# Minibinder variants against epoxyqueuosine reductase QueH

The target was epoxyqueuosine reductase QueH from Chloroflexota.

Target sequence: MSILVHVCCAPCATYTVKRLRERGFEVSGFWFNPNVHPYSEHERRRETLARYAEETGLPIIWEPGYEMPAFLRAVVGHEQYGERCRICYRLRLARTADVAKRGGFDAITTTLLISPYQDQAAIRRTGQELASAQGMDFYFENFRRGFTEHRRLSKEHNLYMQRYCGCIYSEWEANDRQASTLPQAGRQPGVSRRRT

Starting minibinder: NKYPDLSTKKAMQEFLQAFANDPEAVIEWLKNEATPEDLERMEFHIRMLIELEDLDEEEKDLTIKTMVAVDEVLAEKNGEGFYV

This is the structural model for those sequences.
């Protein structure tokens, strides 16, 4: 079975690709990350994946262009953490499913499933919806089990380790403890950001 | 008939310590006491802890292992296997 893996970054691909190959998949990566800002960071992550892919024999489909403006337009009015992230998952997974359909792949998945920072349930629901609409499978596995291993593999391959998820909002949130829009919305009982 | 409310720092620390002490007992308790909705809420709070707190490597490792345990109990309740 062939699988197209949306790759959010090279470190996240290390364990995920290794695991998928162990499962018997013929694995190709897919690079489409309009959420990574600024352009220099996007290029650094893309170049890191290109090097890792060469070292490991991982075929990559590179989506042409940098669709940052489309990402920014899609999240206008929905910039809060979580809400914007669900839009981001959909943008990236919709393109992955479309490319996989055109390429004759049997399934799609994403390296986002390794992240303890991402809403894995939302990724799963979104991926299942989008893959099903294209008549293919969304392969779900809880890759979080491999989080420590992925960090070890990343160091072994000397990969660039990013300091924020990717978008300008996530860069702000990672560097400013006063970004009070972080997950205070909704029905969480009594949670407040700690002040330093 | 109570599930852990992880919305407070004290409750979260107690849960993480309970998991560190006896992960199998905690997993069994979750299987018996938590609904899928409870487990989703617990996953959310654990994820927010990782996002909002500056955890050292040992704390992060324990927290991620705890998150994986919650994920896996939820998967079992939905009729899904562990890692395949």
């Amino acid at each position: 079975m062939s699988i197209l893996v949306h790759v959010c970054c090279a470190p996240c691909a290390t364990y995920t690709v290794k695991r998928l190959r162990e499962r018997g998949f013929e694995v190709s990566g897919f690079w489409f990350n309009p959420n990574v800002h600024p352009y220099s960071e996007h290029e650094r992550r893309r170049e890191t994946l290109a090097r890792y892919a060469e070292e490991t024999g991982l075929p990559i489909i590179w989506e042409p262009g940098y669709e940052m403006p489309a990402f920014l337009r899609a999240v206008v009015g929905h910039e809060q953490y979580g809400e914007r992230c669900r839009i981001c998952y959909r943008l990236r997974l919709a393109r992955t499913a479309d490319v996989a359909k055109r390429g004759g792949f049997d399934a799609i998945t994403t390296t986002l499933l390794i992240s303890p920072y991402q809403d894995q349930a939302a990724i799963r629901r979104t991926g299942q919806e989008l893959a099903s609409a294209q008549g293919m499978d969304f392969y779900f596995e809880n890759f979080r089990r491999g989080f420590t291993e992925h960090r070890r593999l990343s160091k072994e391959h000397n990969l660039y380790m990013q300091r924020y998820c990717g978008c300008i909002y996530s860069e702000w949130e990672a560097n400013d403890r006063q970004a009070s829009t972080l997950p205070q919305a909704g029905r969480q009982p009594g949670v407040s950001r700690r002040r330093t | 008939n109570k599930y852990p409310d992880l919305s407070t720092k004290k409750a979260m620390q107690e849960f993480l310590q309970a998991f560190a002490n006896d992960p199998e007992a905690v997993i069994e308790w979750l299987k018996n006491e938590a609904t899928p909705e409870d487990l989703e809420r617990m996953e959310f709070h654990i994820r927010m802890l990782i996002e909002l707190e500056d955890l050292d490597e040992e704390e992060k490792d324990l927290t991620i292992k705890t998150m994986v345990a919650v994920d896996e109990v939820l998967a079992e309740k939905n009729g899904e296997g562990f890692y395949v």

Nothing was measured in the lab; all structures and outcomes were computed predictions.

## Helix 4 and the C-terminal tail

The first variant combined I64M and Y83W. The binder's Ile64, in helix 4, lay against target Pro116 and Phe147, while its tail residue Tyr83 touched target Glu141 and hydrogen-bonded to Arg145. The variant was predicted to lose much of the starting design's affinity. It could not be placed reliably on the target, so although both new side chains may have fitted poorly, neither could be blamed alone.

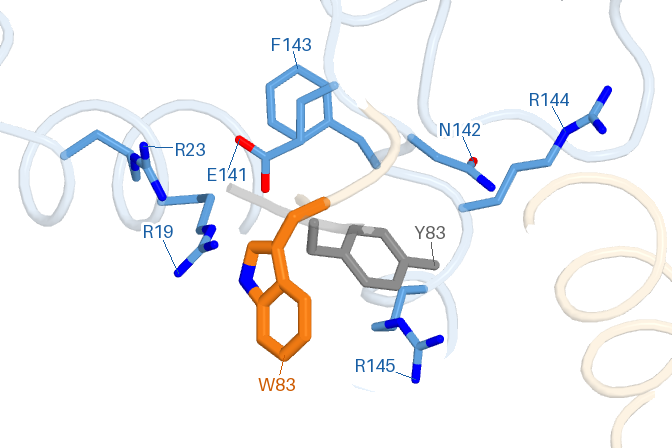
Y83W laid onto the earlier pose, with the old side chain in gray, the new one in orange, and target residues including Glu141 and Arg145 in blue. Here and below, any dashes link polar atoms that lie close in one sampled model; the text counts only contacts that most of the models share.

D71L replaced a helix 4 aspartate that made a hydrogen bond to target Asn142 and a salt bridge with Arg144. This binder was a weaker predicted hit than the starting design. It sat differently, with Leu71 against target Phe147. Leucine can make neither polar interaction, which suggested that these had helped hold the helix in position.

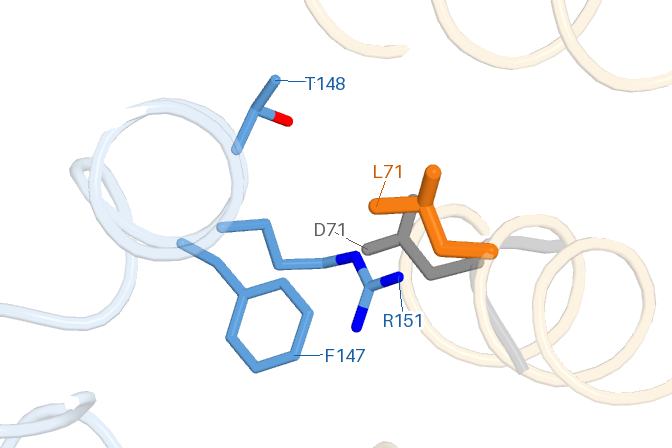
D71L with target Phe147, Thr148 and Arg151, the old binder laid onto the new pose.

D71N changed the same aspartate, and came with E80K, at a tail glutamate paired with target Arg124. With these replacements, the modelled association seemed to deteriorate sharply, and no dependable pose emerged. Neutralizing one acid and reversing the charge of another, each opposite a target arginine, probably spoiled the electrostatic match. Their separate effects remained unknown.

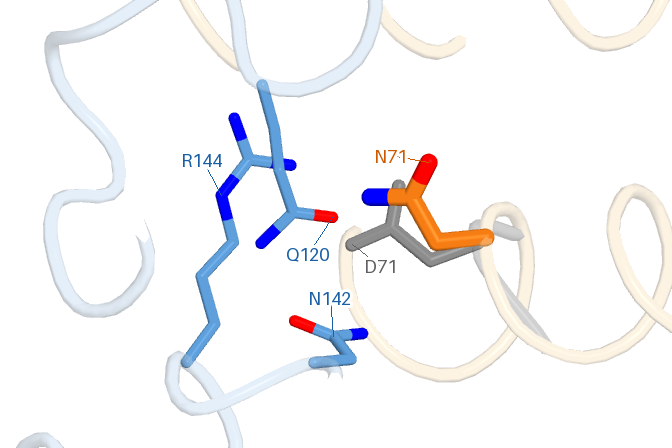
D71N laid onto the earlier pose, with target Gln120, Asn142 and Arg144.

I64L exchanged the isoleucine resting on target Pro116 and Phe147 for its isomer. With it in place, predicted binding fell below that of the starting design. The binder took another pose, in which Leu64 met target Arg144. Since the two side chains share their size and nonpolar character, the position of the branch appeared to matter here.

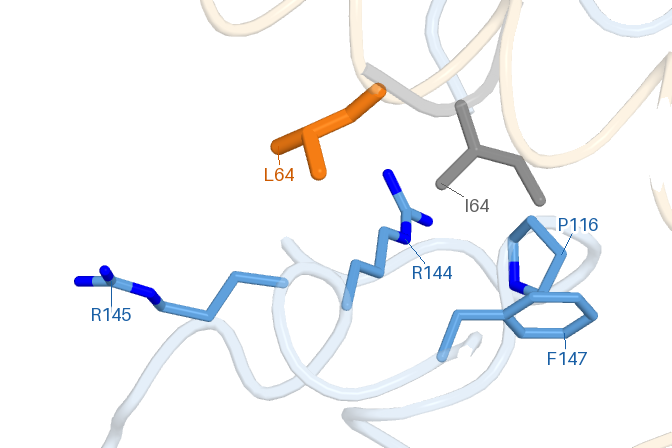
I64L with target Pro116, Arg144, Arg145 and Phe147.

## The contact face of helix 3

R47Y replaced a binder arginine that ran along target Tyr117, Gln118 and Asp119, forming a salt bridge with the last while lying near the like charge of Arg144. For predicted binding, the replacement was harmful. The binder moved to a different pose, and Tyr47 only grazed target Arg145. A rigid, neutral ring apparently could not stand in for the long, charged side chain along this target loop.

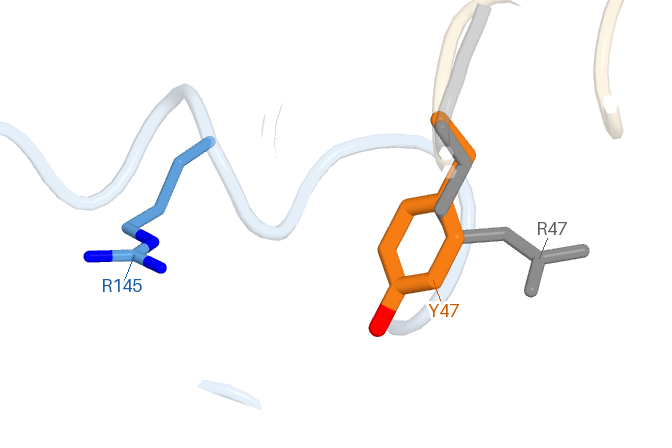
R47Y with target Arg145, the old binder laid onto the new pose.

F44L removed a helix 3 aromatic ring that leaned on target Gln188. Applied to the starting design, it disfavored binding in the prediction. Leu44 found no lasting partner and the pose shifted, with binder Leu52 gaining a backbone hydrogen bond to target Arg177. The smaller side chain may have lacked the reach of the ring, and the new bond did not seem to compensate.

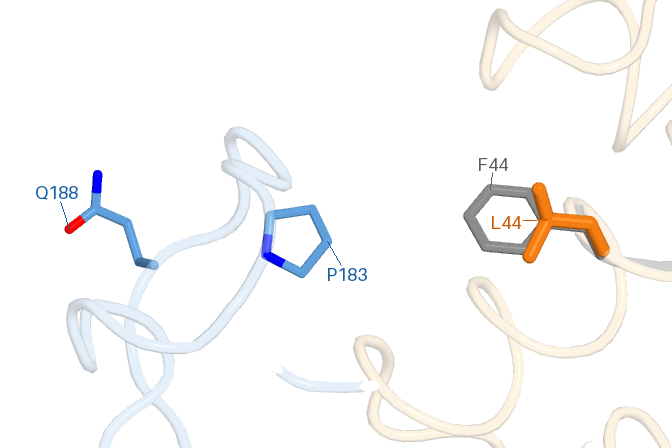
F44L with target Pro183 and Gln188.

L52T put a small polar residue where the binder's leucine had met target Leu182. The variant was predicted to lose affinity, leaving the starting design as the best design so far. Thr52 had no consistent contact in the resulting, different pose. The lost hydrophobic pairing was one plausible cause, and threonine's lower preference for helices was another.

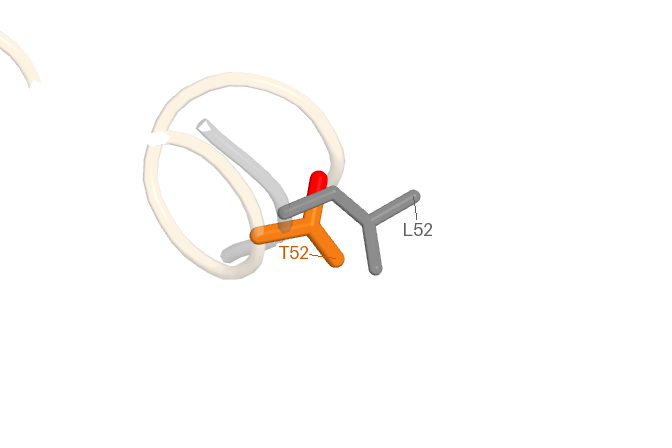
L52T, with the old binder laid onto the new pose.

## Around target Pro116, Phe140 and Leu182

I64V and V84S were made together. Binder Ile64 had rested on target Pro116 and Phe147, and the terminal Val84 had used its backbone to hydrogen-bond to target Arg23. The resulting binder was a far stronger predicted hit than the starting design, and both replacements were carried forward.

Val64 kept both of isoleucine's partners. Ser84 settled against target Tyr139 and Phe140 and hydrogen-bonded to the backbone of Phe138 and Phe140. Elsewhere, binder Glu57 gained contact with target Arg151 and a salt bridge with Lys155, and binder Lys60 hydrogen-bonded to target Tyr117. Valine branches next to the backbone as isoleucine does, but is one carbon shorter, which may have let helix 4 seat better. This variant could not separate that effect from the change in the tail.

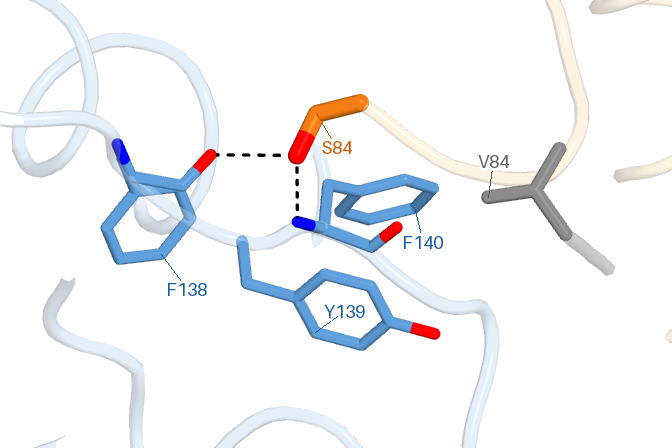
V84S with target Phe138, Tyr139 and Phe140, the old binder laid onto the new pose.

M67Q replaced a helix 4 methionine nestled against target Pro116 and Arg144. Compared with the best design so far, the modelled association seemed to deteriorate greatly. The binder had no trustworthy placement from which to read new contacts. Glutamine is about as long as methionine but ends in a polar amide, so this spot probably needed a nonpolar surface.

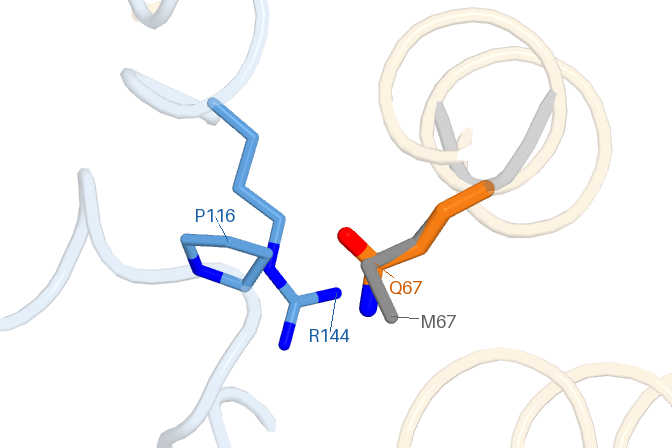
M67Q laid onto the earlier pose, with target Pro116 and Arg144.

The next variant paired L52K with M67G. In the best design so far, binder Leu52 touched target Leu182 and Gly186, and binder Met67 covered target Pro116 and Arg144. With both replacements in place, predicted binding fell steeply. In a different pose, Lys52 held no stable contact and Gly67 only brushed target Thr148. Losing two hydrophobic side chains was the likely cause, and glycine may also have loosened helix 4, but the share of each replacement was unresolved.

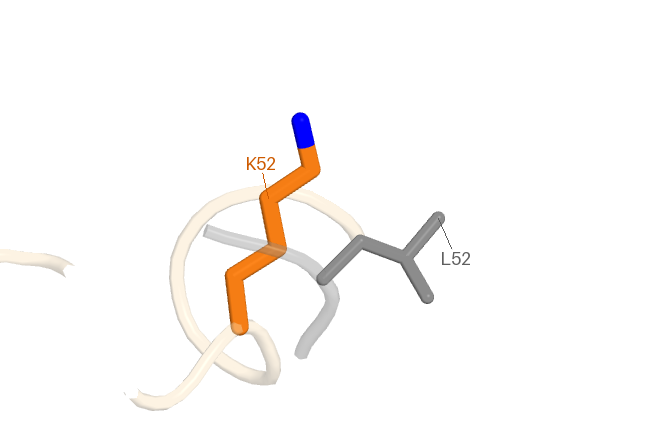
L52K, with the old binder laid onto the new pose.

S84H changed the binder's terminal serine, which lay along target Phe138, Tyr139 and Phe140. For predicted binding, it was essentially inconsequential, and serine was retained. His84 made no persistent contact, and binder Tyr83 also lost its hydrogen bond to target Arg19 and its contacts with Arg23 and Glu141. That so much could be shed with little effect suggested that the tip of the tail contributed little.

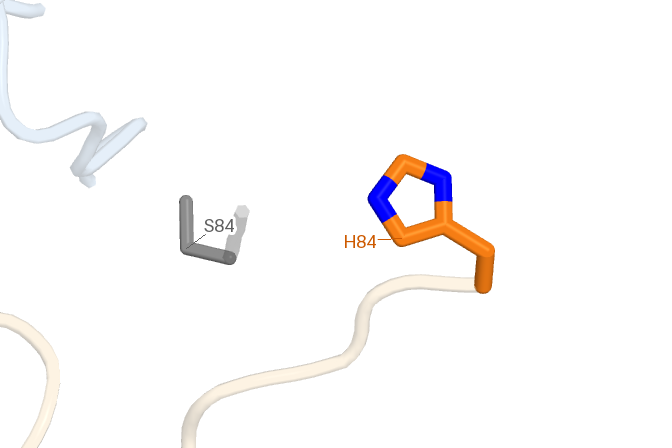
S84H, with the old binder laid onto the new pose.

## Helix 3 beside target Tyr81 and Tyr117

R47T shortened the binder side chain that still stretched along target Tyr117, Gln118 and Asp119, though now without its salt bridge. Applied to the best design so far, it strongly disfavored binding in the prediction. The binder adopted another pose, with Thr47 on target Thr148. Threonine was probably too short to follow the loop as arginine had.

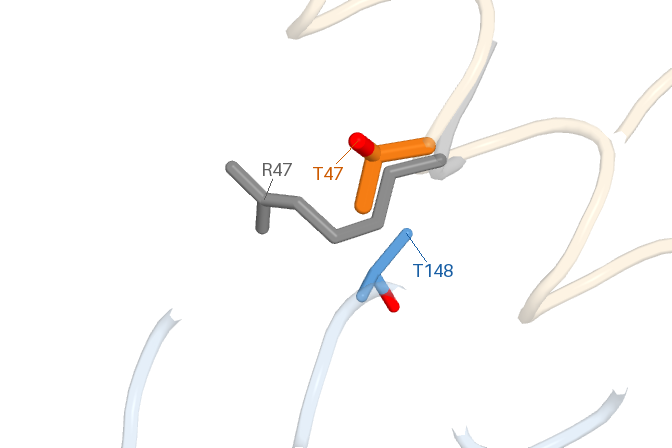
R47T with target Thr148, the old binder laid onto the new pose.

E51R reversed the charge of a helix 3 glutamate that touched target Tyr81 and sat close to the similarly charged Glu173. The variant was predicted to gain affinity and became the best design so far. Arg51 kept the contact with target Tyr81, reached Tyr117 and Ser192, and hydrogen-bonded to the backbone of Val191. Relief of charge repulsion and a longer reach were the likely reasons, although no salt bridge with Glu173 appeared.

Other contacts adjusted as well. Binder Arg47 gained a hydrogen bond to target Tyr81, and binder Val64 met target Arg144. Meanwhile, binder Lys60 let go of target Tyr117 and Phe147, and binder Tyr83 lost its bond to target Arg19.

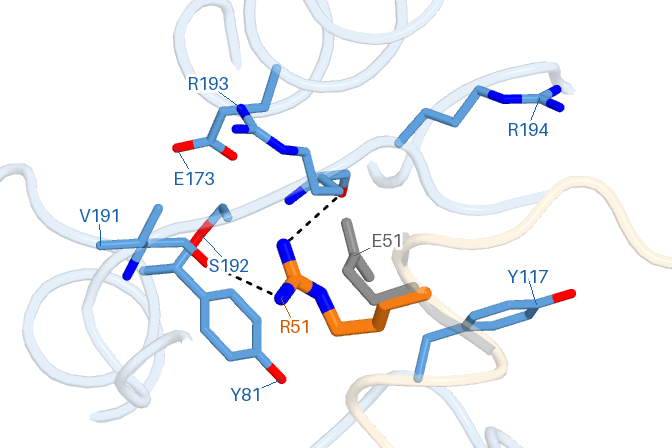
E51R with target residues including Tyr81, Tyr117, Glu173, Val191 and Ser192.

## The tail beside target Glu141

F82G and S84V both altered the binder's tail, where Phe82 lay on target Glu141 and Asn142, and Ser84 by now only skimmed target Arg23. This binder was predicted to be a hit comparable to the best design so far, and neither replacement was kept. Gly82 had no regular partner, while Val84 rested against Arg23. Unless the two effects cancelled, neither side chain mattered much. The tolerated return to valine also pointed indirectly to I64V as the main source of the earlier joint gain.

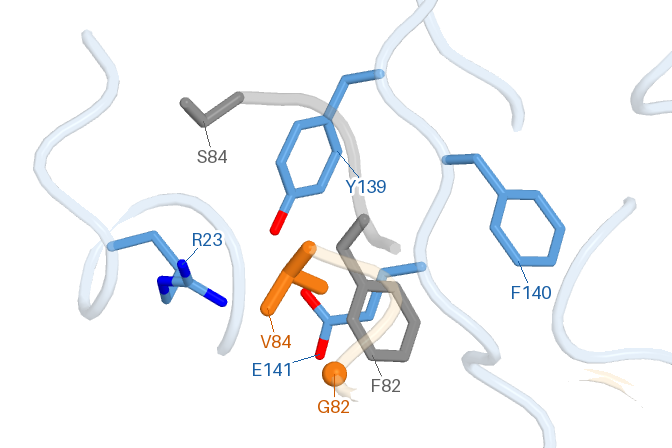
S84V and F82G with target Arg23, Tyr139, Phe140 and Glu141, the old binder laid onto the new pose.

## The target loop from Tyr117 to Asp119

R47A cut binder Arg47 back to a methyl group. The arginine had hydrogen-bonded to target Tyr81 and lined Tyr117, Gln118 and Asp119. With alanine in place, predicted binding fell far below that of the best design so far. Ala47 had no steady hold on the target, and neighbouring binder residues lost partners too: Glu43 its salt bridge with target Arg144, Met48 its contact with target Tyr81, and Arg51 its contact with target Tyr117. Binder Lys60, Tyr83 and Ser84 regained contacts without making up the difference. Arg47 thus seemed to position much of helix 3.

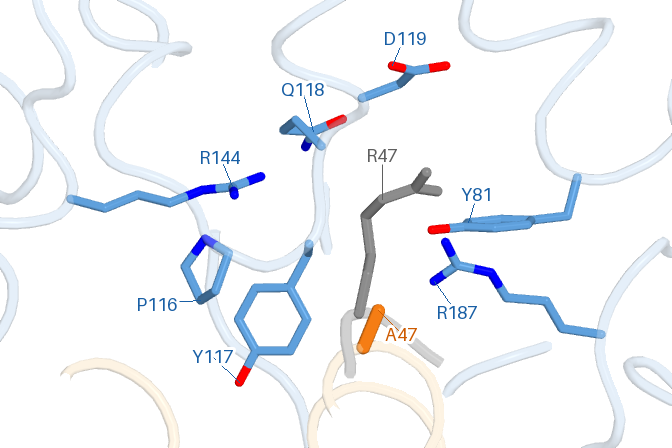
R47A with target residues including Tyr81, Tyr117, Gln118 and Asp119.

R47M placed a long, uncharged side chain at the same site, removing the like charge near target Arg144. The modelled association seemed to deteriorate severely against the best design so far. Met47 retained only target Tyr117, and binder Met48 again lost target Tyr81. Length and flexibility were apparently insufficient without arginine's charged, hydrogen-bonding tip.

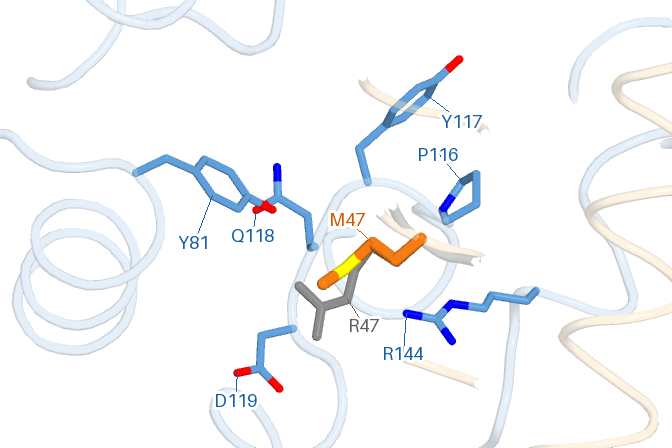
R47M with target Tyr81, Pro116, Tyr117, Gln118, Asp119 and Arg144.

## The whole interface

The best design overall carried E51R, I64V and V84S. It was predicted to bind far better than the starting design, with a confidently modelled interface.

Final minibinder: NKYPDLSTKKAMQEFLQAFANDPEAVIEWLKNEATPEDLERMEFHIRMLIRLEDLDEEEKDLTVKTMVAVDEVLAEKNGEGFYS

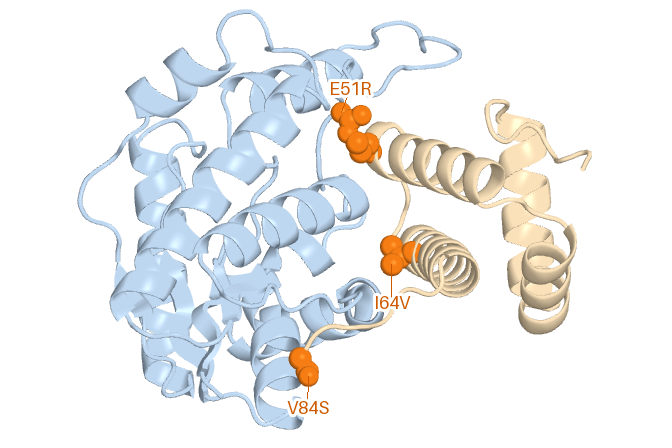
The final complex, with the target in pale blue, the binder in pale orange, and the side chains changed by E51R, I64V and V84S as orange spheres.

On helix 3, the predictions favored arginine at binder positions 47 and 51, where long, hydrogen-bonding side chains engaged target Tyr81 and Tyr117. On helix 4, they favored nonpolar residues over target Pro116: methionine at 67 and, most likely, the compact, beta-branched valine at 64. Binder Phe44 and Leu52 also fared better than their replacements, although the final contacts did not explain why.

Around this core, the favored design set acids against the target's basic residues. Binder Glu43 and Asp71 paired with target Arg144, and likewise Glu57 with Lys155, Asp61 with Arg151, Glu72 with Arg145 and Glu80 with Arg124. Only Asp71 among these was replaced on its own. Binder position 84, and probably 82, tolerated change.

The predictions argued against replacing binder Arg47, placing an acid at 51 near target Glu173, using leucine at 64, making 67 polar, or giving up the negative charge at 71.